Designing a minibinder against a bacterial DUF433 domain-containing protein

Target sequence: MATAIDIGTLITQSPEVCDGRPRVAGTGVTVMRIAGWHRLGSNPEEIARKTGLTLAQIHAALAYYHANQETIDSDLDHEASEYDRLANEHRPKQR

Starting binder sequence: SIREELLAELRRAGERLKELAEKNRESKPDVAEILEEQVEALEKAIEIVEDYDEEEAKSAMRLFRFIVSRSDGYFLALGNGLRLLAEALSQ

Backbone model:
């Protein structure tokens, strides 16, 4: 007989893990990673498949994301901007 | 050289992804398949970097370090970032 899960415990943060960014408890998968895949159009089942997480964990992360969307979107946007800058600086010679 | 340092890092990352794929092959075959695809992309990136001069290697190294720093030690995030790296290097 299974005990009901308090969904508030599925997401945690601690200063020593992932620089304190929110993550799925017991894993190194941050809410930011899940939110990034969500923003790119992955549905929760696709995210669960690629991460090995349960749908409950994925939906908890997405709920957290939507509740904190401004902050997490800003971090994702900054990351994307930095990636683009660094990729554009890379100019391989034609081979 | 920066090129040799980058090659060493890419090969080490590839070995770690291969080990993780093997560990997940029976219990989580979909995860293992994704990791193997990431390894294949990384091996192509290694072939490209082997022909780099030092200026090319420096800019590739900056991109690699950024990807590693953003993975937060999560190997699937690292592998996805390294697949994006391989795509960027292949342009």
């Amino acid at each position: 007989m299974a005990t009901a899960i308090d969904i508030g415990t599925l997401i945690t943060q601690s200063p020593e893990v992932c620089d304190g960014r929110p993550r799925v408890a017991g894993t190194g998968v941050t809410v930011m990673r899940i939110a990034g895949w969500h923003r790119l159009g992955s549905n929760p089942e696709e995210i669960a498949r690629k991460t090995g997480l349960t749908l409950a964990q994925i939906h908890a992360a997405l709920a957290y994301y939507h509740a904190n969307q401004e902050t997490i979107d800003s971090d994702l946007d900054h990351e994307a901007s930095e990636y683009d800058r660094l990729a554009n600086e890379h100019r391989p010679k034609q081979r | 050289s920066i090129r040799e340092e980058l090659l060493a890092e890419l090969r080490r990352a590839g070995e770690r992804l291969k080990e993780l794929a093997e560990k997940n092959r029976e219990s989580k075959p979909d995860v293992a398949e994704i990791l193997e695809e990431q390894v294949e992309a990384l091996e192509k990136a290694i072939e490209i970097v082997e022909d780099y001069d030092e200026e090319e290697a420096k800019s590739a190294m900056r991109l690699f370090r950024f990807i590693v720093s953003r993975s937060d030690g999560y190997f699937l995030a690292l592998g996805n970032g390294l697949r994006l790296l391989a795509e960027a290097l292949s342009q």

The site on this DUF433 protein includes a helix bearing E79, Y83 and L86, a tail running from H90 to R95, and a patch around G28, R33 and K50. The 91-residue binder starts with its helix 3 against that helix and tail, its helix 2 beside target R49 and K50, and its helix 4 touching target R33, T51, Y83 and H90.

All structures and binding outcomes here are computed predictions, and none has been measured experimentally. Each candidate is made from the running best, initially the starting binder, and compared with it.

1. What happens with I to N at position 34, N to Y at 80 and G to F at 81? In helix 2, I34 rests on target K50. In helix 4, N80 grazes target W37 and G81 has no steady partner. Prediction: Affinity increases, and this candidate becomes the running best. N34 hydrogen-bonds to the target K50 backbone, F81 lies against target R33 and E79, and Y80 only brushes the surface. The new bond and aromatic packing may both contribute.

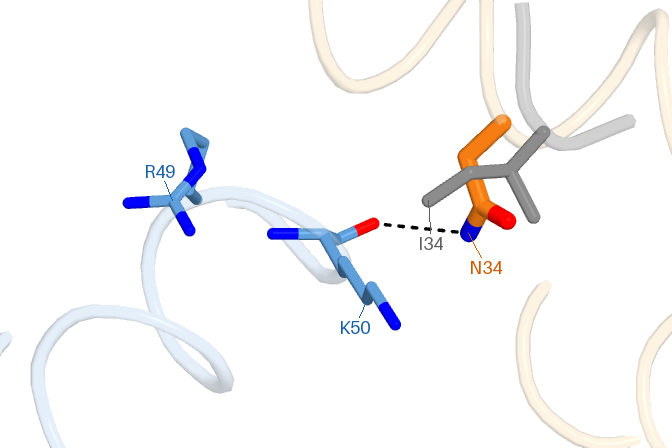
I to N at position 34 beside target R49 and K50, with the old side chain gray, the new one orange and target residues blue. In every panel, a dashed line is a polar contact in that particular model; the description keeps to bonds found in a majority of the models.

2. What follows from A to I at position 60, L to K at 63 and D to L at 72? In helix 3, A60 skims target H90 and L63 packs against target Y83 and L86. Loop residue D72 touches target C18. Prediction: Binding weakens greatly, and the binder cannot be placed with confidence. A charge in the hydrophobic contact at 63 is one plausible cause.

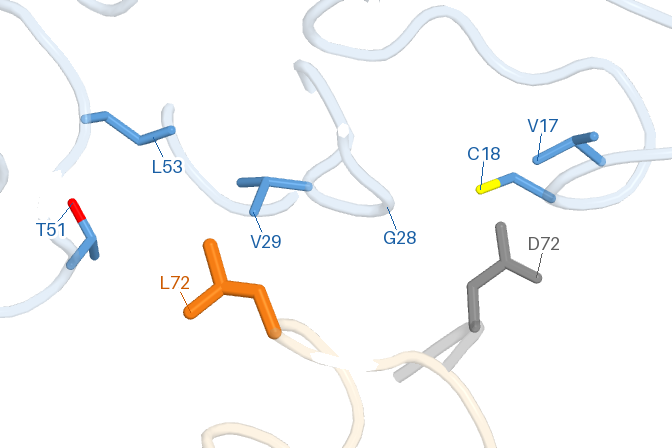
D to L at position 72, laid onto the earlier pose, near target C18, G28 and V29.

3. How does the binder fare with V to I at position 31 and F to I at 81? V31, in helix 2, touches target T51, while F81 meets target R33 and E79. Prediction: Affinity decreases. I31 also reaches target G52, and binder D72 gains bonds to target T30 and R33, but I81 has no lasting contact. Losing the ring probably outweighs the gains.

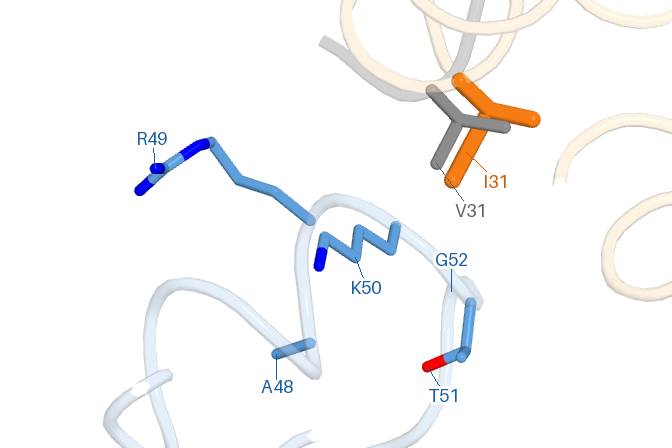
V to I at position 31, near target K50, T51 and G52.

4. What about E to N at position 56, F to D at 81 and L to A at 89? E56, in helix 3, contacts target P92 and K93 and forms a salt bridge with R95. F81 lies on target R33 and E79, and L89, in helix 4, on target H90. Prediction: These mutations weaken binding. N56 retains only target P92, D81 has no steady partner, and A89 scarcely reaches the target. Binder D51 and D53 also lose their bonds to the tail, suggesting that a looser tail adds to the lost packing.

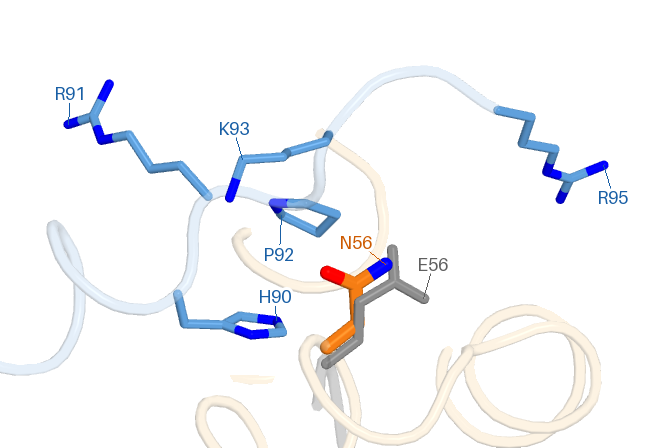
E to N at position 56, with target P92, K93 and R95.

5. What is the effect of R to H at position 62 and L to V at 63? In helix 3, R62 forms a salt bridge with target E89, and L63 sits against target Y83 and L86. Prediction: Affinity decreases sharply, with no reliable bound arrangement. Both replacements are shorter and histidine is mostly neutral, so the charge pair and the packing may fail together.

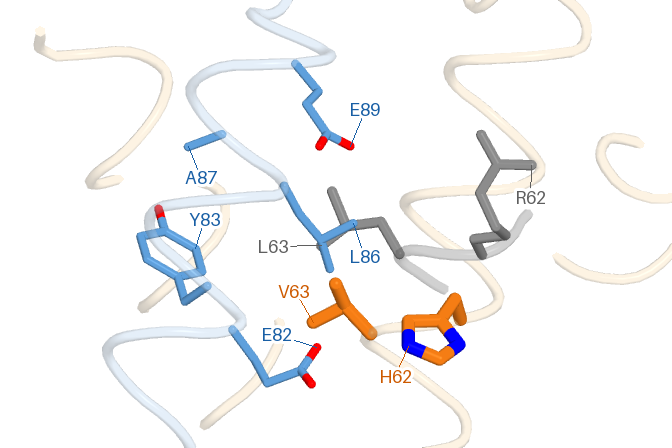
L to V at position 63 and R to H at 62, with target Y83, L86 and E89.

6. What comes of S to E at position 59, F to Y at 66 and L to H at 89? S59, in helix 3, hydrogen-bonds to target H90, which binder L89 also touches. F66 nestles among target E79, E82, Y83 and L86. Prediction: Binding is much weaker, and its geometry is uncertain. A longer side chain at 59 or an added hydroxyl at 66 might crowd a close fit.

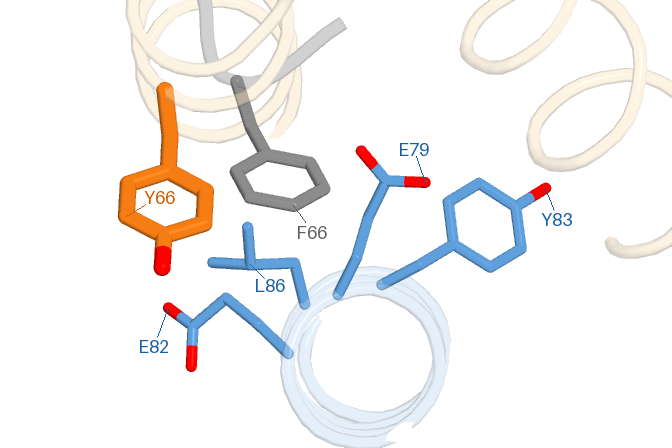
F to Y at position 66, laid onto the earlier pose, among target E79, E82, Y83 and L86.

7. How does binding respond to N to D at position 34, S to Q at 59 and F to N at 66? N34 bonds to the target K50 backbone and S59 to target H90, while F66 packs along the target helix. Prediction: Affinity decreases steeply, and no dependable placement emerges. Removing the large ring at 66 is a likely cost, though the other mutations may share the blame.

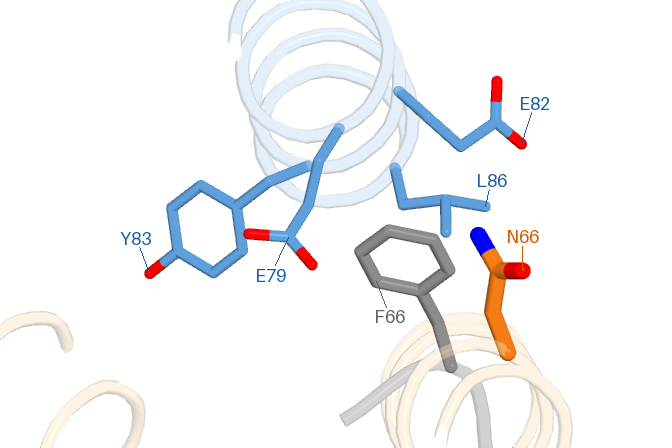
F to N at position 66, laid onto the earlier pose, among target E79, E82, Y83 and L86.

8. What about Y to E at position 74 and L to K at 84? Loop residue Y74 touches target G28. L84, in helix 4, meets target Y83 through packing and a backbone hydrogen bond. Prediction: The pair strengthens binding and joins the running best. E74 hydrogen-bonds to the target G28 backbone and packs against G28 and V29, while K84 keeps both Y83 contacts. The loop bond may explain the gain, with lysine's long stem standing in for leucine.

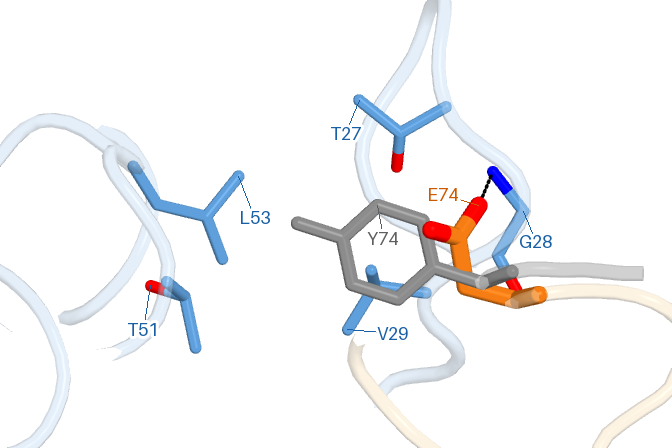
Y to E at position 74, near target G28 and V29.

9. What happens with N to I at position 34 and Y to N at 80, both starting residues? N34 bonds to the target K50 backbone, and Y80 now rests on target L40. Prediction: Affinity decreases. I34 touches target K50 but its side chain cannot hydrogen-bond, and N80 only grazes target W37. At least one of N34 and Y80 therefore seems useful.

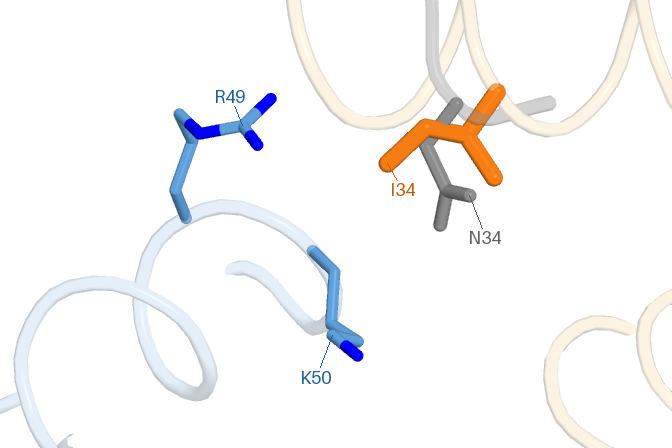
N to I at position 34, beside target R49 and K50.

10. What follows from N to Y at position 34 and D to V at 72? N34 bonds to target K50. D72 touches target C18 and currently forms a salt bridge with R21, close to the like-charged D19. Prediction: Binding weakens. Y34 keeps only packing, and V72 hardly reaches the target. Binder E74 trades its packing for contacts with target T30 and R33, which apparently does not offset the lost polar bonds.

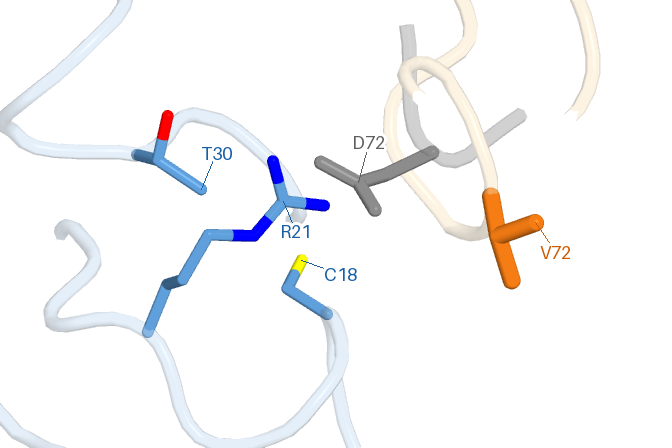
D to V at position 72, with target C18, R21 and T30.

11. How does the binder fare with D to L at position 72 and F to H at 81? D72 contacts target C18 and R21, and F81 leans on target R33. Prediction: Affinity decreases. L72 still touches target C18 and H81 still meets target R33, but the salt bridge to R21 is gone. Either that loss or the smaller, more polar ring could be responsible.

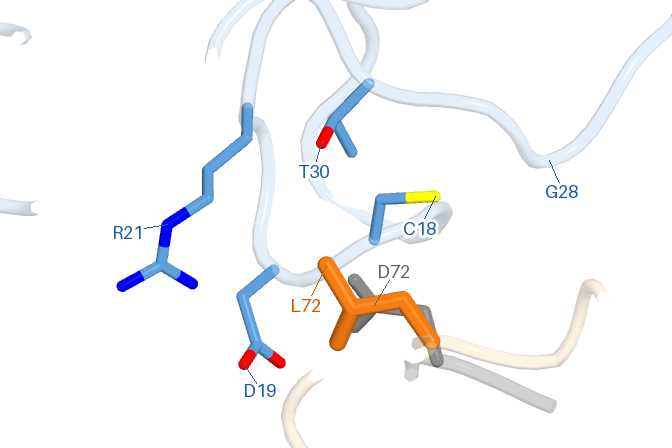
D to L at position 72, with target C18, D19 and R21.

12. What is the effect of S to Q at position 59 and R to Q at 70? S59 bonds to target H90. R70, in helix 3, pairs with target E79 and makes a backbone hydrogen bond to R33, despite the nearby positive charges of R21 and R33. Prediction: Binding weakens greatly. Q59 bonds to the target E89 backbone instead, Q70 touches target E79 without a salt bridge, and binder I67 leaves target Y83. Both lost charge pairing and disturbed helix packing may matter.

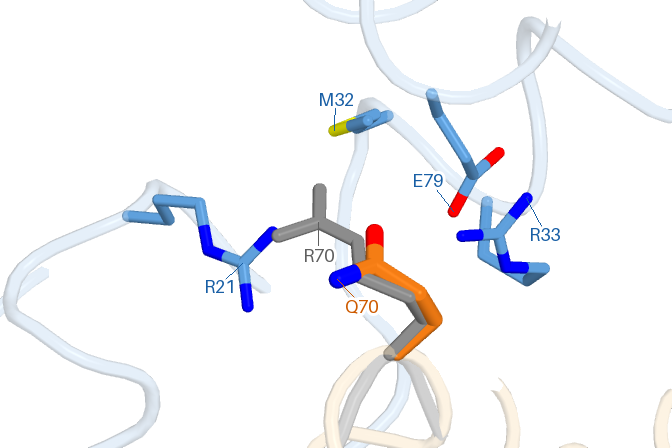
R to Q at position 70, with target R21, R33 and E79.

13. What comes of L to F at position 85 and A to V at 88? Both sit in helix 4 and lightly brush target Y83, with A88 also skimming target A87 and H90. Prediction: Affinity increases, and both mutations enter the running best. V88 packs against target A87 and H90, and F85 takes over from K84 the backbone hydrogen bond to target Y83. Binder Y80 adds target R33, G36 and W37, suggesting that the extra bulk seats helix 4 more snugly.

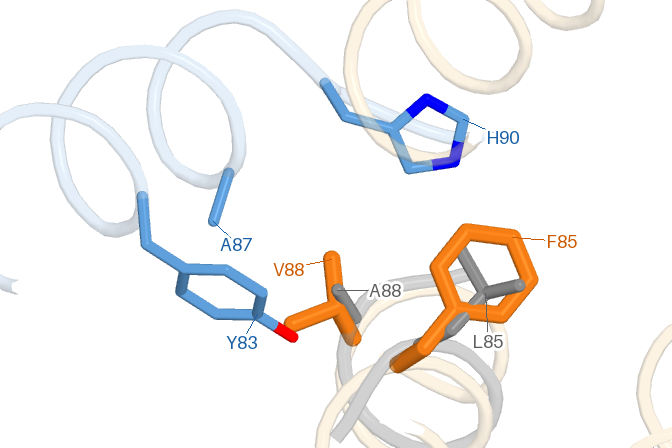
A to V at position 88 and L to F at 85, with target Y83, A87 and H90.

14. How does binding respond to N to D at position 34, R to A at 70 and Q to H at 91? N34 bonds to target K50, R70 pairs with target E79, and the terminal Q91 grazes target P92. Prediction: Affinity decreases sharply. D34 has no steady partner, and A70 and H91 make only faint contacts. The lost bonds are likely causes, since alanine cannot form a salt bridge and aspartate lacks asparagine's hydrogen-bond donor.

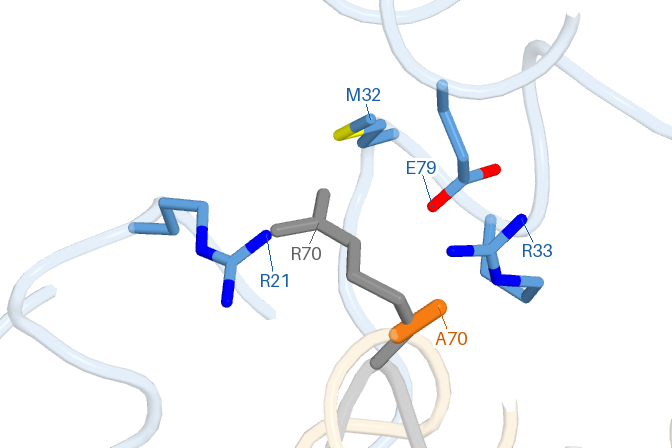
R to A at position 70, with target R21, R33 and E79.

15. What happens with I to V at position 67, L to P at 76 and F to D at 81? I67, in helix 3, touches target Y83, and L76, in helix 4, target T51. F81 now spans target R33, E79 and Y83. Prediction: The combination weakens binding. V67 keeps its partner, P76 adds target V29, and D81 forms a salt bridge with target R33, but helix 2 loses contacts with target R49 to T51. The new charge pair may not replace the ring, and proline may distort helix 4.

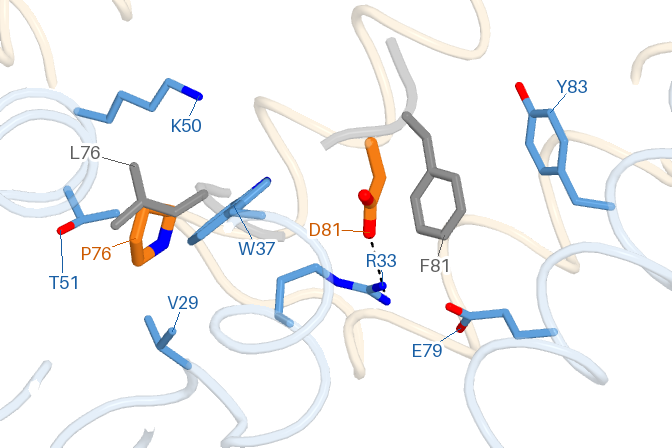
L to P at position 76 and F to D at 81, with target V29, R33, T51 and Y83.

16. What about D to T at position 72 and Y to Q at 80? D72 touches target C18, while Y80 covers target R33, G36, W37 and L40. Prediction: Affinity decreases. T72 adds a hydrogen bond to the target G28 backbone, but Q80 only skims target W37 and L40. The loss of broad aromatic packing probably dominates.

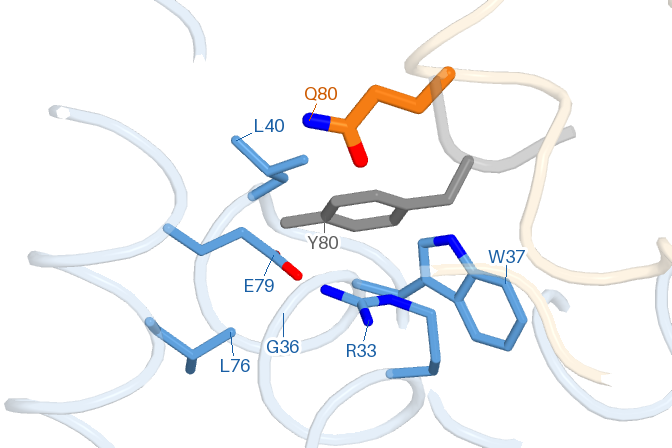
Y to Q at position 80, with target R33, G36, W37 and L40.

Candidate 13 is the best overall and is predicted to bind far more strongly than the start. It carries N34, E74, Y80, F81, K84, F85 and V88, accumulated from candidates 1, 8 and 13.

Final binder sequence: SIREELLAELRRAGERLKELAEKNRESKPDVAENLEEQVEALEKAIEIVEDYDEEEAKSAMRLFRFIVSRSDGEFLALGYFLRKFAEVLSQ

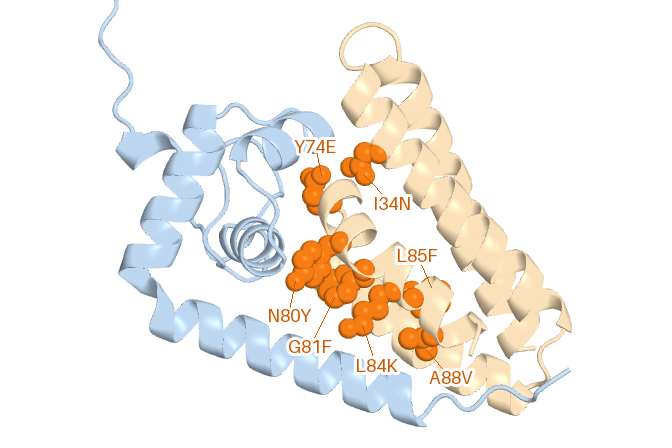
The final complex, with the target pale blue, the binder pale orange and side chains that differ from the start as orange spheres.

The predictions favor a hydrophobic core on binder helix 3, with L63, F66 and I67 against the target's Y83 and L86 patch. Around it, they favor matched polar partners: a small hydrogen-bonding serine at 59 for target H90, arginines at 62 and 70 for target E89 and E79, and glutamate at 56 for the basic tail. On helix 4 they favor aromatic rings at 80 and 81 near target R33, and fuller hydrophobic side chains at 85 and 88. Binder N34 and E74 supply hydrogen bonds to the target backbone.

The predictions argue most against disturbing helix 3, since every large loss includes a mutation at 59, 63 or 70. They also disfavor replacing binder N34, D72, Y80 or F81, even where new bonds appear. Because every candidate combines mutations, the preference at any single position remains an inference.